Designing a minibinder for a cupin domain

How does a small protein grip a surface made mostly of strands and loops, where backbone groups, charges and greasy side chains lie side by side? Any polar group it covers loses its water and needs a new partner, while nonpolar patches call for a matching shape. That is the problem posed by our target, a cupin type-2 domain-containing protein from the Terrabacteria group.

Target sequence: MMSDERNEAEPIELGYIEDLGDMISVQEGSTVSRTVMQKAGGNVVLFSFDTGEELSEHTAAMPVFVQTLKGRLKVTGNGRTVELVPGGLAYFPTRIPHAIYAEEPSVMMLTMVTPARDNIGD

Starting minibinder, 69 residues: PGEEIVITKKKQELMKKVAERQAKEFGDPEAKDYIFQFLVMGIGFPSEPDLGLIEKVIEDYKKLLKENR

Predicted starting complex, target first:
Amino acid sequence: MMSDERNEAEPIELGYIEDLGDMISVQEGSTVSRTVMQKAGGNVVLFSFDTGEELSEHTAAMPVFVQTLKGRLKVTGNGRTVELVPGGLAYFPTRIPHAIYAEEPSVMMLTMVTPARDNIGD
Amino acid sequence: PGEEIVITKKKQELMKKVAERQAKEFGDPEAKDYIFQFLVMGIGFPSEPDLGLIEKVIEDYKKLLKENR
């Protein structure tokens, strides 16, 4: 994974990860994050949660999509609470408070949508 | 991929406090959530706040907002 901190042109190529579920581990008593892909137009971050761990309420600066890869998460946003299990998808527009709470050991994929500054070389 | 970052509940509270303070210092309190998200994802969160990196994050955020109005 290359850092995006430098102003270097990235190659135009297929981004590929064969198995996301193996790229992060649930750690006892903890929430863990790991950025696994940073591309034009979006970033993909994995979070793992032990039971009872959470990502406390905040608003998103960019639109995000979240999916549960393993386990069961309680996702609260815009006055609604849903159970997010593998196969489900949640979307958070900007400026809507939301929170994530793990009902069992869980892995979440967060895709952050960013505005793309398109040209051919991007 | 990046490094795994362990973020305890206590560390999250510190990140929110740092994000709020830095957003105020740069004159844009609404940037606090953007800074918090960057800190949680492991961008620019050293053992002490990295003010130079945070300034860069805030400047990039303001640029994105202007381009999307």
């Amino acid at each position: 994974m290359m850092s995006d901190e430098r102003n270097e042109a990235e190659p135009i190529e297929l981004g590929y990860i064969e198995d996301l579920g193996d790229m992060i581990s649930v750690q006892e008593g903890s929430t863990v994050s790991r950025t696994v892909m940073q591309k034009a137009g979006g970033n993909v971050v994995l979070f793992s949660f032990d039971t009872g761990e959470e990502l406390s309420e905040h608003t998103a600066a960019m639109p995000v999509f979240v999916q549960t890869l393993k386990g069961r998460l309680k996702v609260t946003g815009n006055g609604r609470t849903v159970e997010l299990v593998p196969g489900g998808l949640a979307y958070f527009p900007t400026r809507i408070p939301h929170a994530i709470y793990a009902e069992e050991p869980s892995v979440m994929m967060l895709t952050m949508v960013t505005p793309a500054r398109d040209n051919i070389g991007d | 991929p990046g490094e795994e970052i362990v973020i305890t509940k206590k560390k999250q509270e510190l990140m929110k406090k740092v994000a709020e303070r830095q957003a105020k210092e740069f004159g844009d309190p609404e940037a606090k959530d953007y800074i918090f998200q960057f800190l949680v994802m492991g961008i620019g969160f050293p053992s002490e706040p990295d003010l130079g990196l945070i300034e860069k994050v805030i400047e990039d955020y303001k640029k994105l907002l202007k381009e999307n109005r």

Every structure and every effect on binding here is computed, not measured. Each design makes several swaps in the baseline, the best binder so far, and is compared with it. Swaps always refer to binder residues.

Design 1. In the binder's opening loop, P1 rests on target M23, E3 grazes the surface, and E4 hydrogen-bonds to target Q27 while touching V32 and R34. Which direction does binding move with P1Q+E3P+E4P? Prediction: nowhere much, and the baseline stays. Binder Q1 adds contact with target V36, while P4 keeps only target R34. Small gains and losses may cancel.

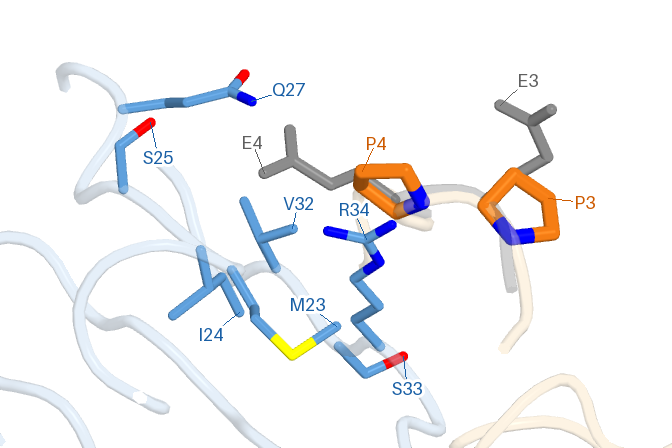
E4P and E3P near target Q27, V32, S33 and R34, with old side chains gray, new ones orange and target residues blue. Throughout, dashed lines are the polar contacts of just the one model drawn; a bond that most other predictions lack is treated as absent in the text.

Design 2. Binder Y34, in helix 2, lies against target A61 and M62, while E3 and L65 make only glancing contact. Does E3D+Y34G+L65I weaken or strengthen the grip? Prediction: neither, so the baseline stands. Glycine gives up most of the ring's contact, but binder Y61 meets target A61, and binder D33 and Q37 meet target H58, perhaps compensating.

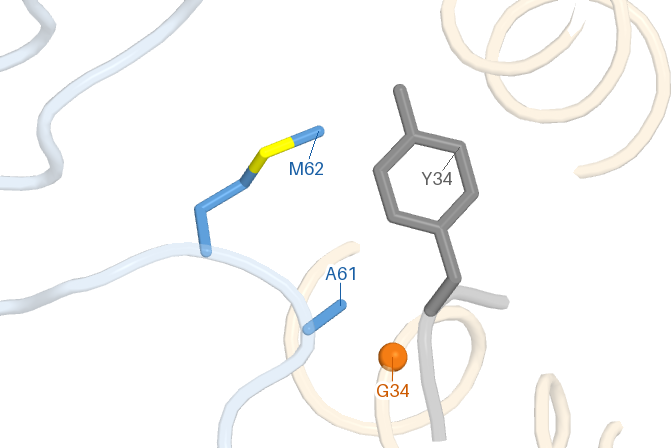
Y34G beside target A61 and M62.

Design 3. Binder Q12, in helix 1, hydrogen-bonds to the target backbone at E54 and S56. Y34 covers target A61 and M62, and E67 brushes target R117. Is Q12R+Y34L+E67D likely to make the binder stickier? Prediction: no, likely less sticky. No reliable bound arrangement emerges, so new contacts cannot be read. Since Y34 tolerated glycine, suspicion leans toward the long, charged arginine.

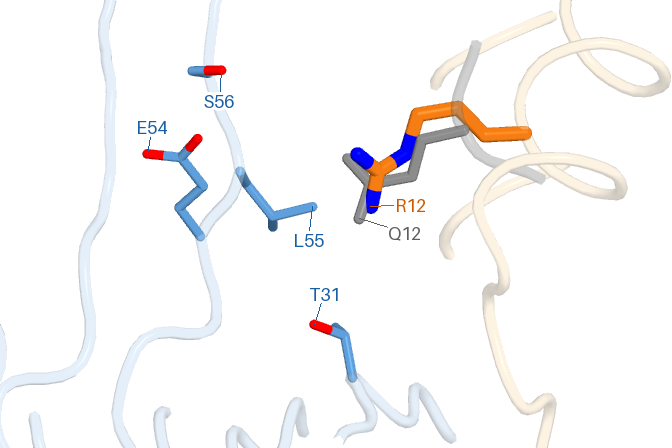
Q12R with target T31, E54, L55 and S56.

Design 4. Binder E4 bonds to target Q27. In helix 3, L64 touches target M62 and P115, and E67 is peripheral. If we introduce E4A+L64V+E67G, should the binder improve? Prediction: expect no meaningful change, leaving the baseline in place. The Q27 bond disappears and both helix positions lose steady contact, suggesting that these interactions contribute little to the starting binder.

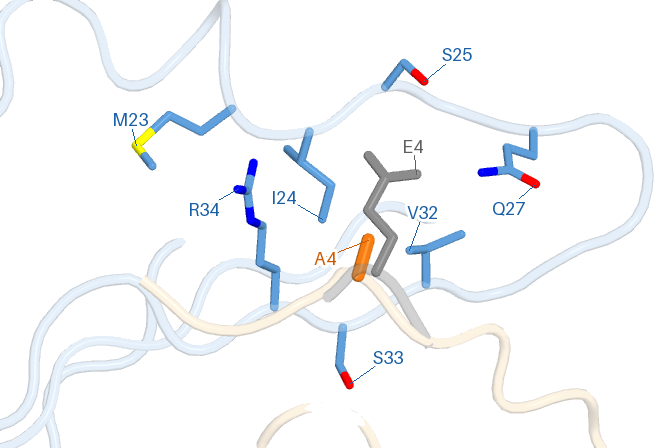
E4A near target Q27, V32 and R34.

Design 5. Binder Q37, in helix 2, nestles against target A60 and M112 and bonds to the backbone of A61. E30 skims target R95, and L64 meets target M62 and P115. After E30K+Q37K+L64F, does binding go down? Prediction: yes, it goes down. The complex is too uncertain to assign contacts. One possibility is that lysine's length and positive charge fit poorly at position 37.

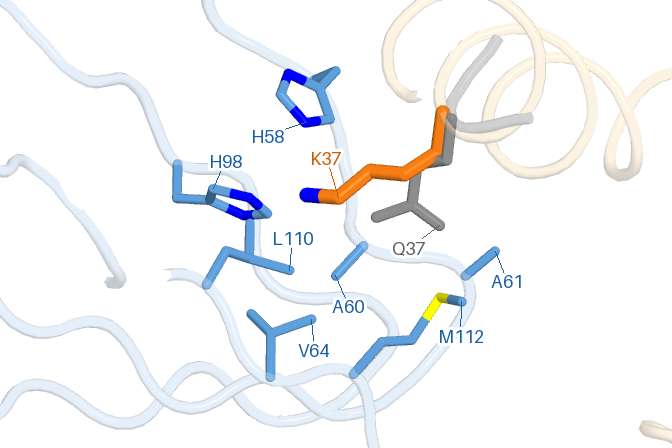
Q37K among target H58, A60, A61 and M112.

Design 6. Binder P1 touches target M23, I7 pairs backbones with target T31, and Q37 bonds to target A61. How does P1Q+I7L+Q37I compare with the baseline in affinity? Prediction: it falls short. The binder cannot be placed with confidence. Isoleucine's side chain cannot form the A61 hydrogen bond, a plausible cost, although I7L may also contribute.

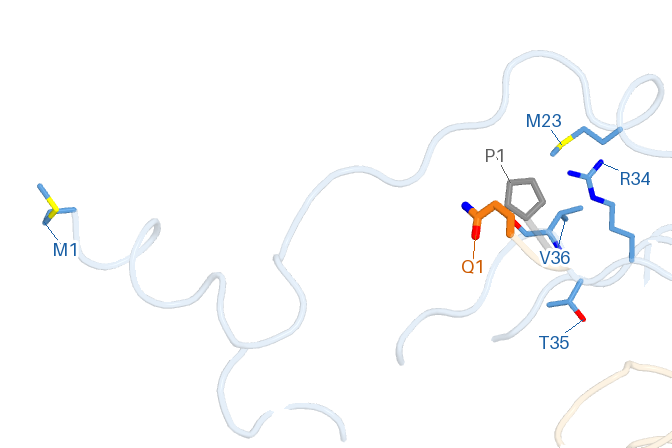
P1Q near target M23, R34, T35 and V36.

Design 7. Binder G2 uses its backbone to hydrogen-bond with target R34 and T35. Its neighbors are P1, on target M23, and the lightly engaged E3. Which way does binding move with P1Q+G2N+E3K? Prediction: it stays about flat, and the baseline is kept. Binder N2 retains the R34 bond but loses the T35 pairing, and Q1 leaves target M23. This baseline apparently tolerates a looser tip.

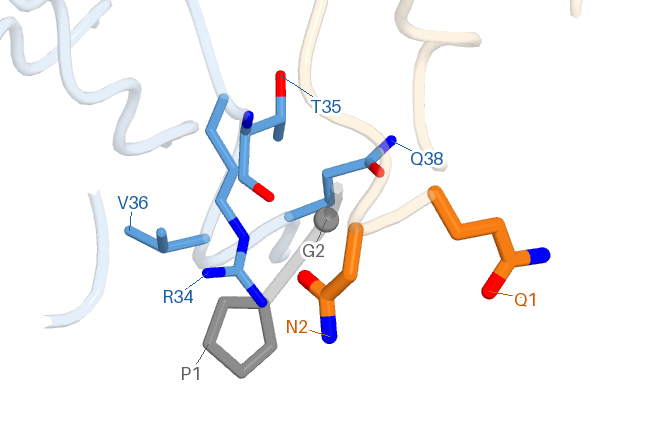
P1Q and G2N by target R34, T35, V36 and Q38, with the old binder laid onto the new pose.

Design 8. Binder P1 sits on target M23, Q37 contacts target A60, A61 and M112, and loop residue P49 has no lasting target contact. Does P1Q+Q37D+P49L weaken or strengthen the grip? Prediction: it strengthens it greatly, and all three swaps enter the baseline. D37 keeps the bond to target A61 while shedding glutamine's packing. Binder D33, M41 and I43 gain contacts with target A60, F47 and T35, respectively, though K9 loses its salt bridge to target E54. The shorter aspartate may let helix 2 settle more snugly, but its effect is not isolated.

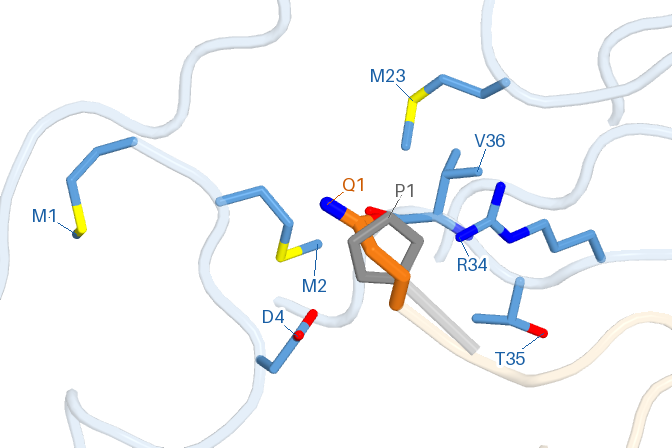
P1Q with target M1, M23, R34 and V36.

Design 9. Binder I5 pairs backbones with target S33, Q12 bonds to target E54 and S56, and V40, in helix 2, bonds through its backbone to target S33 while touching F47. Is I5V+Q12M+V40F likely to be stickier? Prediction: no, likely less sticky. V5 keeps its pairing, M12 reaches target H58 and F40 adds target L55, but both lose their hydrogen bonds. Greasy contact seems a poor substitute for those polar links.

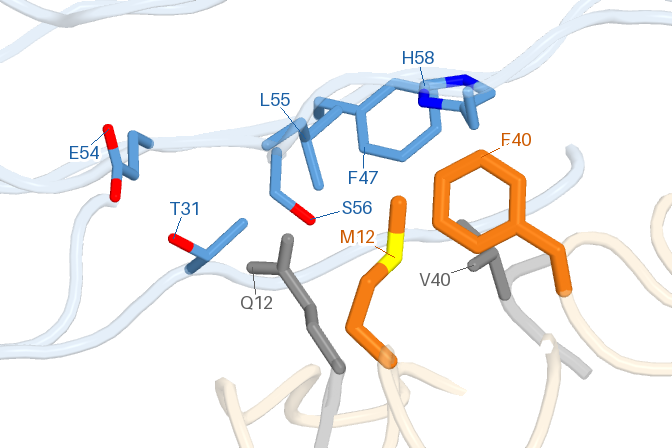
Q12M and V40F among target F47, E54, L55, S56 and H58.

Design 10. Binder G2 and M41 both make backbone bonds to target T35. M41, in helix 2, also lies on target V45, F47 and M112, while loop residue I43 touches target T35, Q38 and N43. Should we expect G2N+M41F+I43D to improve the binder? Prediction: no, expect a steep decline. F41 adds target L110 and D43 bonds to target Q38, but both T35 bonds and isoleucine's packing vanish. New contacts along the binder's adjoining loop apparently cannot repay that loss.

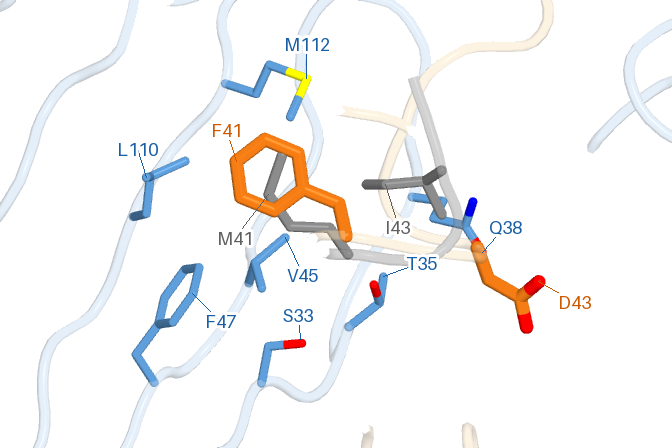
M41F and I43D with target T35, Q38, V45, F47, L110 and M112.

Design 11. In helix 1, binder K9 touches target E54 and E13 has no regular target partner. In helix 2, F36 leans on target H58. After K9R+E13D+F36A, does binding go down? Prediction: yes, sharply. R9 forms a salt bridge with target E54, but A36 loses contact, V40 lets go of target S33 and F47, and M41 leaves target M112. The missing ring may have helped seat the helix.

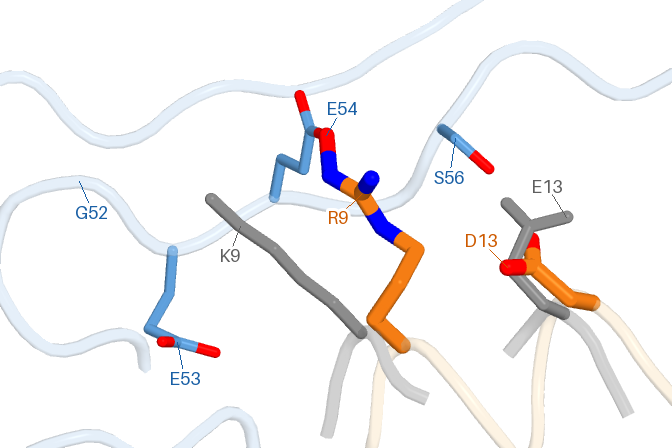
K9R and E13D near target G52, E53, E54 and S56.

Design 12. Binder E4 bonds to target Q27, D37 bonds to the backbone of target A61, and V40 touches target F47. How does E4N+D37M+V40F compare with the baseline? Prediction: its affinity falls far short. The Q27 and A61 bonds are gone, while M37 meets target M62 and M112 and F40 adds target L55. Losing the Q27 bond was tolerated earlier, so the helix swaps are likelier causes.

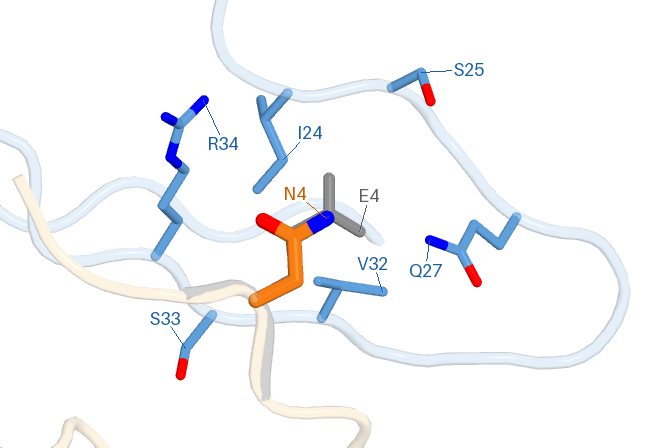
E4N beside target Q27, V32 and R34.

Design 13. Binder K16, in helix 1, hydrogen-bonds to target S56 and the backbone of E57. Y34 covers target A61 and M62, and I43 meets target T35, Q38 and N43. Which direction does binding move with K16Y+Y34I+I43H? Prediction: steeply downward. Y16 trades both bonds for contact with target H58, I34 keeps only target A61, and H43 keeps isoleucine's partners. Losing lysine's bonds is a plausible cause, though not a proven one.

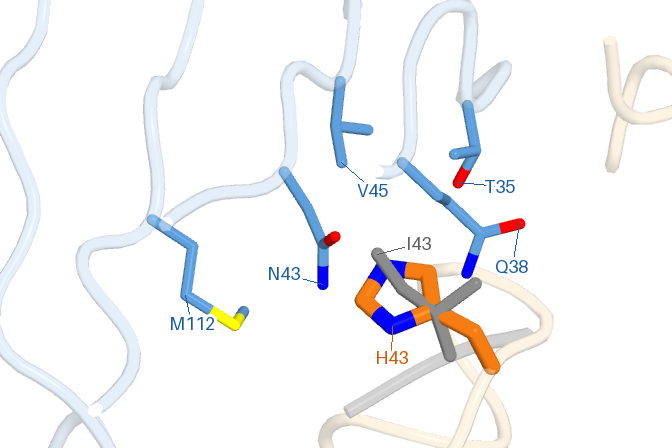
I43H among target T35, Q38, N43, V45 and M112.

Design 14. Binder G2 bonds to target R34 and T35, E3 is marginal, and L64 now lacks steady target contact. Does G2N+E3K+L64F weaken or strengthen the grip? Prediction: it weakens it greatly. N2 loses the T35 pairing and Q1 slips off target M23. Similar losses were tolerated in design 7, so either this baseline depends more on its tip or F64 has a cost the contacts do not reveal.

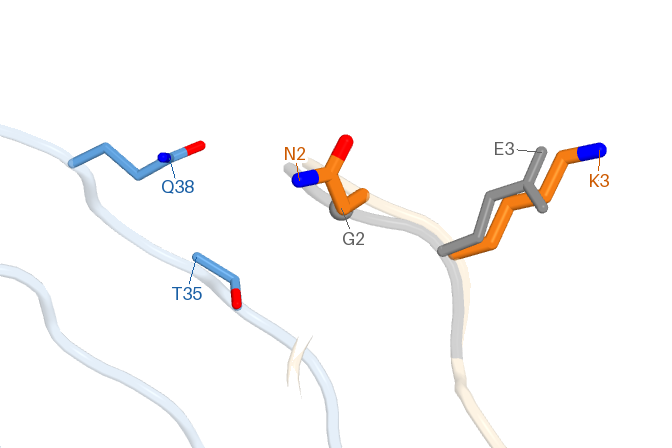
G2N and E3K near target T35 and Q38.

Design 15. Binder I5 pairs with target S33, M41 covers target V45, F47 and M112, and I43 touches target T35, Q38 and N43. Is I5V+M41Y+I43F likely to make the binder stickier? Prediction: no, likely far less sticky. The backbone bonds survive, Y41 adds target L110, and F43 trades target N43 for V45 and M112. The contacts do not explain the drop, though two nearby rings might crowd the site.

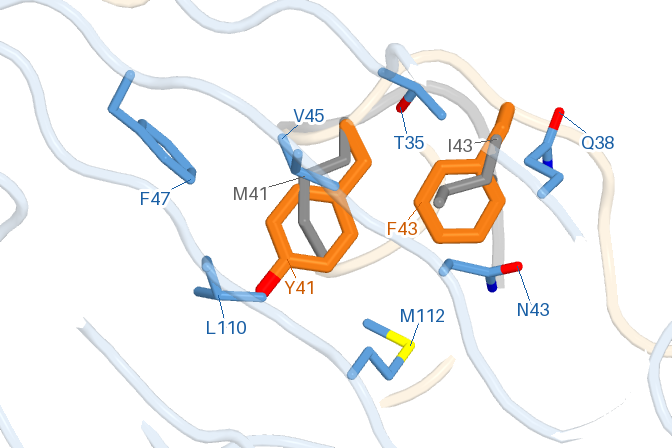
M41Y and I43F with target T35, V45, F47, L110 and M112.

Design 16. Binder E3 only brushes target S33 and R34, while A31 in helix 2 and P46 in the following loop have no steady target partners. If we introduce E3P+A31L+P46K, should the binder improve? Prediction: yes, improvement is expected, and all three swaps join the baseline. The new residues are just as detached, so contacts offer no explanation. Proline might stiffen the opening loop, or leucine might steady the fold.

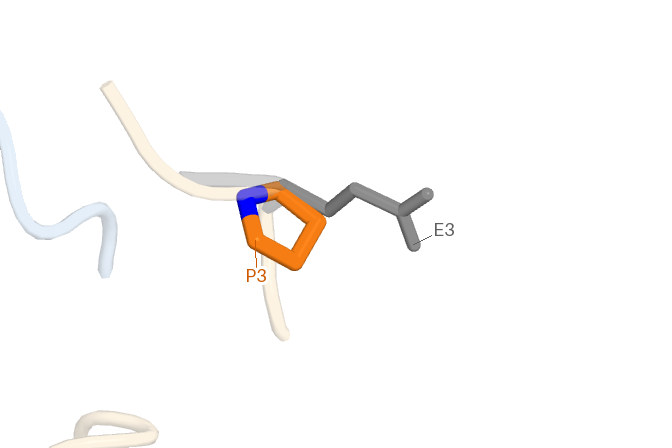
E3P, with no target residue close enough to be drawn.

Design 17. Binder I7 pairs with and rests against target T31, M41 covers target V45, F47 and M112, and loop residue F45 touches target M62 and M112. After I7Q+M41L+F45V, does binding go down? Prediction: yes, a long way. Q7 keeps the pairing but exchanges packing for a bond to target S33. L41 no longer reaches target M112, and V45 disengages. Uncovering the target's methionines probably costs hydrophobic contact.

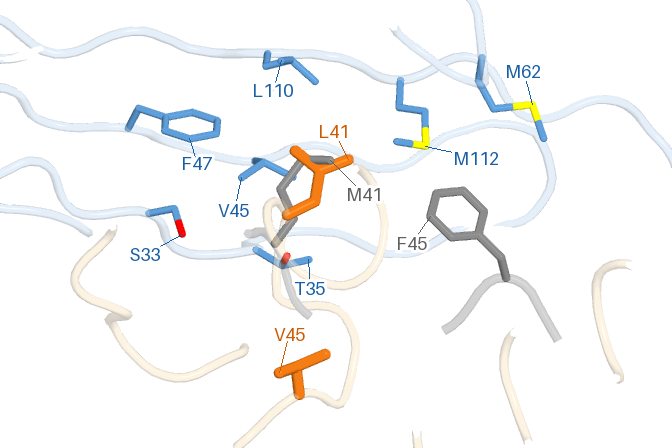
M41L and F45V near target V45, F47, M62 and M112.

Design 18. Binder E4 bonds to target Q27 beside R34, I5 pairs with target S33, and Q12 bonds to target E54 and S56. How does E4K+I5T+Q12N compare with the baseline in affinity? Prediction: it falls far short. T5 preserves the pairing, but K4 loses its bond and brings positive charge near target R34, while N12 keeps only a bond to the side chain of target S56. Repulsion and shortened reach could both contribute.

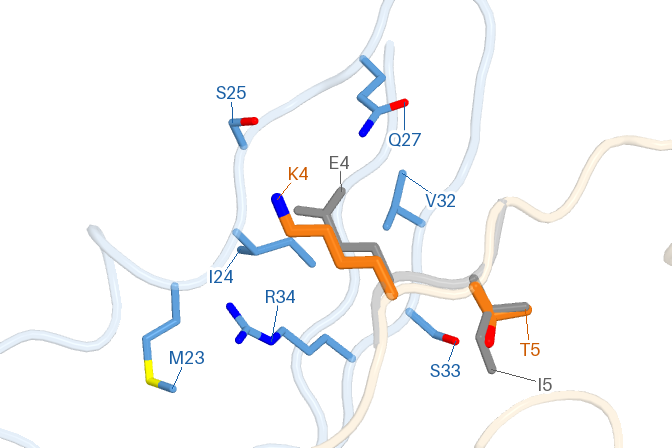
E4K and I5T by target Q27, V32, S33 and R34.

Design 19. Binder E4 lies against target V32 and R34, F36 against target H58, and I43 now against target N43 and M112. Which way does binding move with E4R+F36G+I43L? Prediction: downward. R4 bonds to the backbone of target M23 but sits near the like-charged R34. G36 loses contact and M41 again leaves target M112. These costs seem to outweigh L43's broader contact and a new bond from binder S47 to target D118.

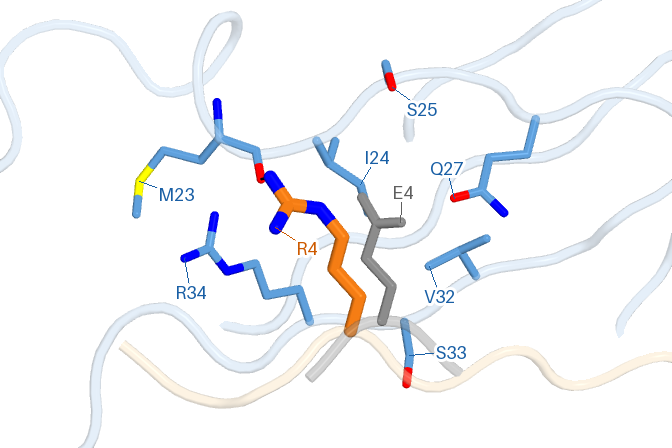
E4R near target M23, Q27, V32 and R34.

The best binder overall is design 16, which carries P1Q+E3P+A31L+Q37D+P46K+P49L. It is predicted to bind far better than the start, with a confidently modelled interface.

Final sequence: QGPEIVITKKKQELMKKVAERQAKEFGDPELKDYIFDFLVMGIGFKSELDLGLIEKVIEDYKKLLKENR

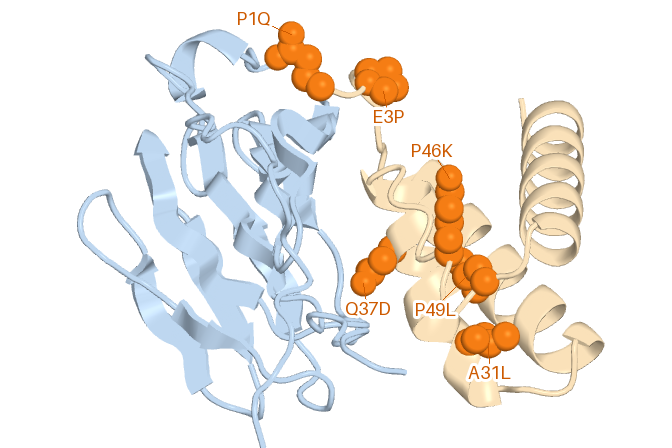
The final complex, with the target pale blue, the binder pale orange and side chains that differ from the start as orange spheres.

What does this target want? The predictions favor an opening loop that runs along the target's strand, with binder G2, I5 and I7 pairing backbones with target T35, S33 and T31. They also favor polar side chains that reach the target's backbone: binder Q12 and K16 along target E54 to E57, and binder D37 at target A61. Aspartate at 37 belongs to the largest predicted gain, whereas lysine, isoleucine and methionine there appear only in weaker-ranked designs.

For the nonpolar surface, the predictions favor binder F36 on target H58, a compact V40 on target F47, a flexible M41 across target V45, F47 and M112, and I43 and F45 around target M112. They argue against aromatic rings at binder positions 40, 41 and 43, small residues at 36 and 45, and positive charge at position 4 beside target R34. Because the swaps come in groups, each preference is an inference, but added bulk repeatedly fails to make up for lost hydrogen bonds in these predictions.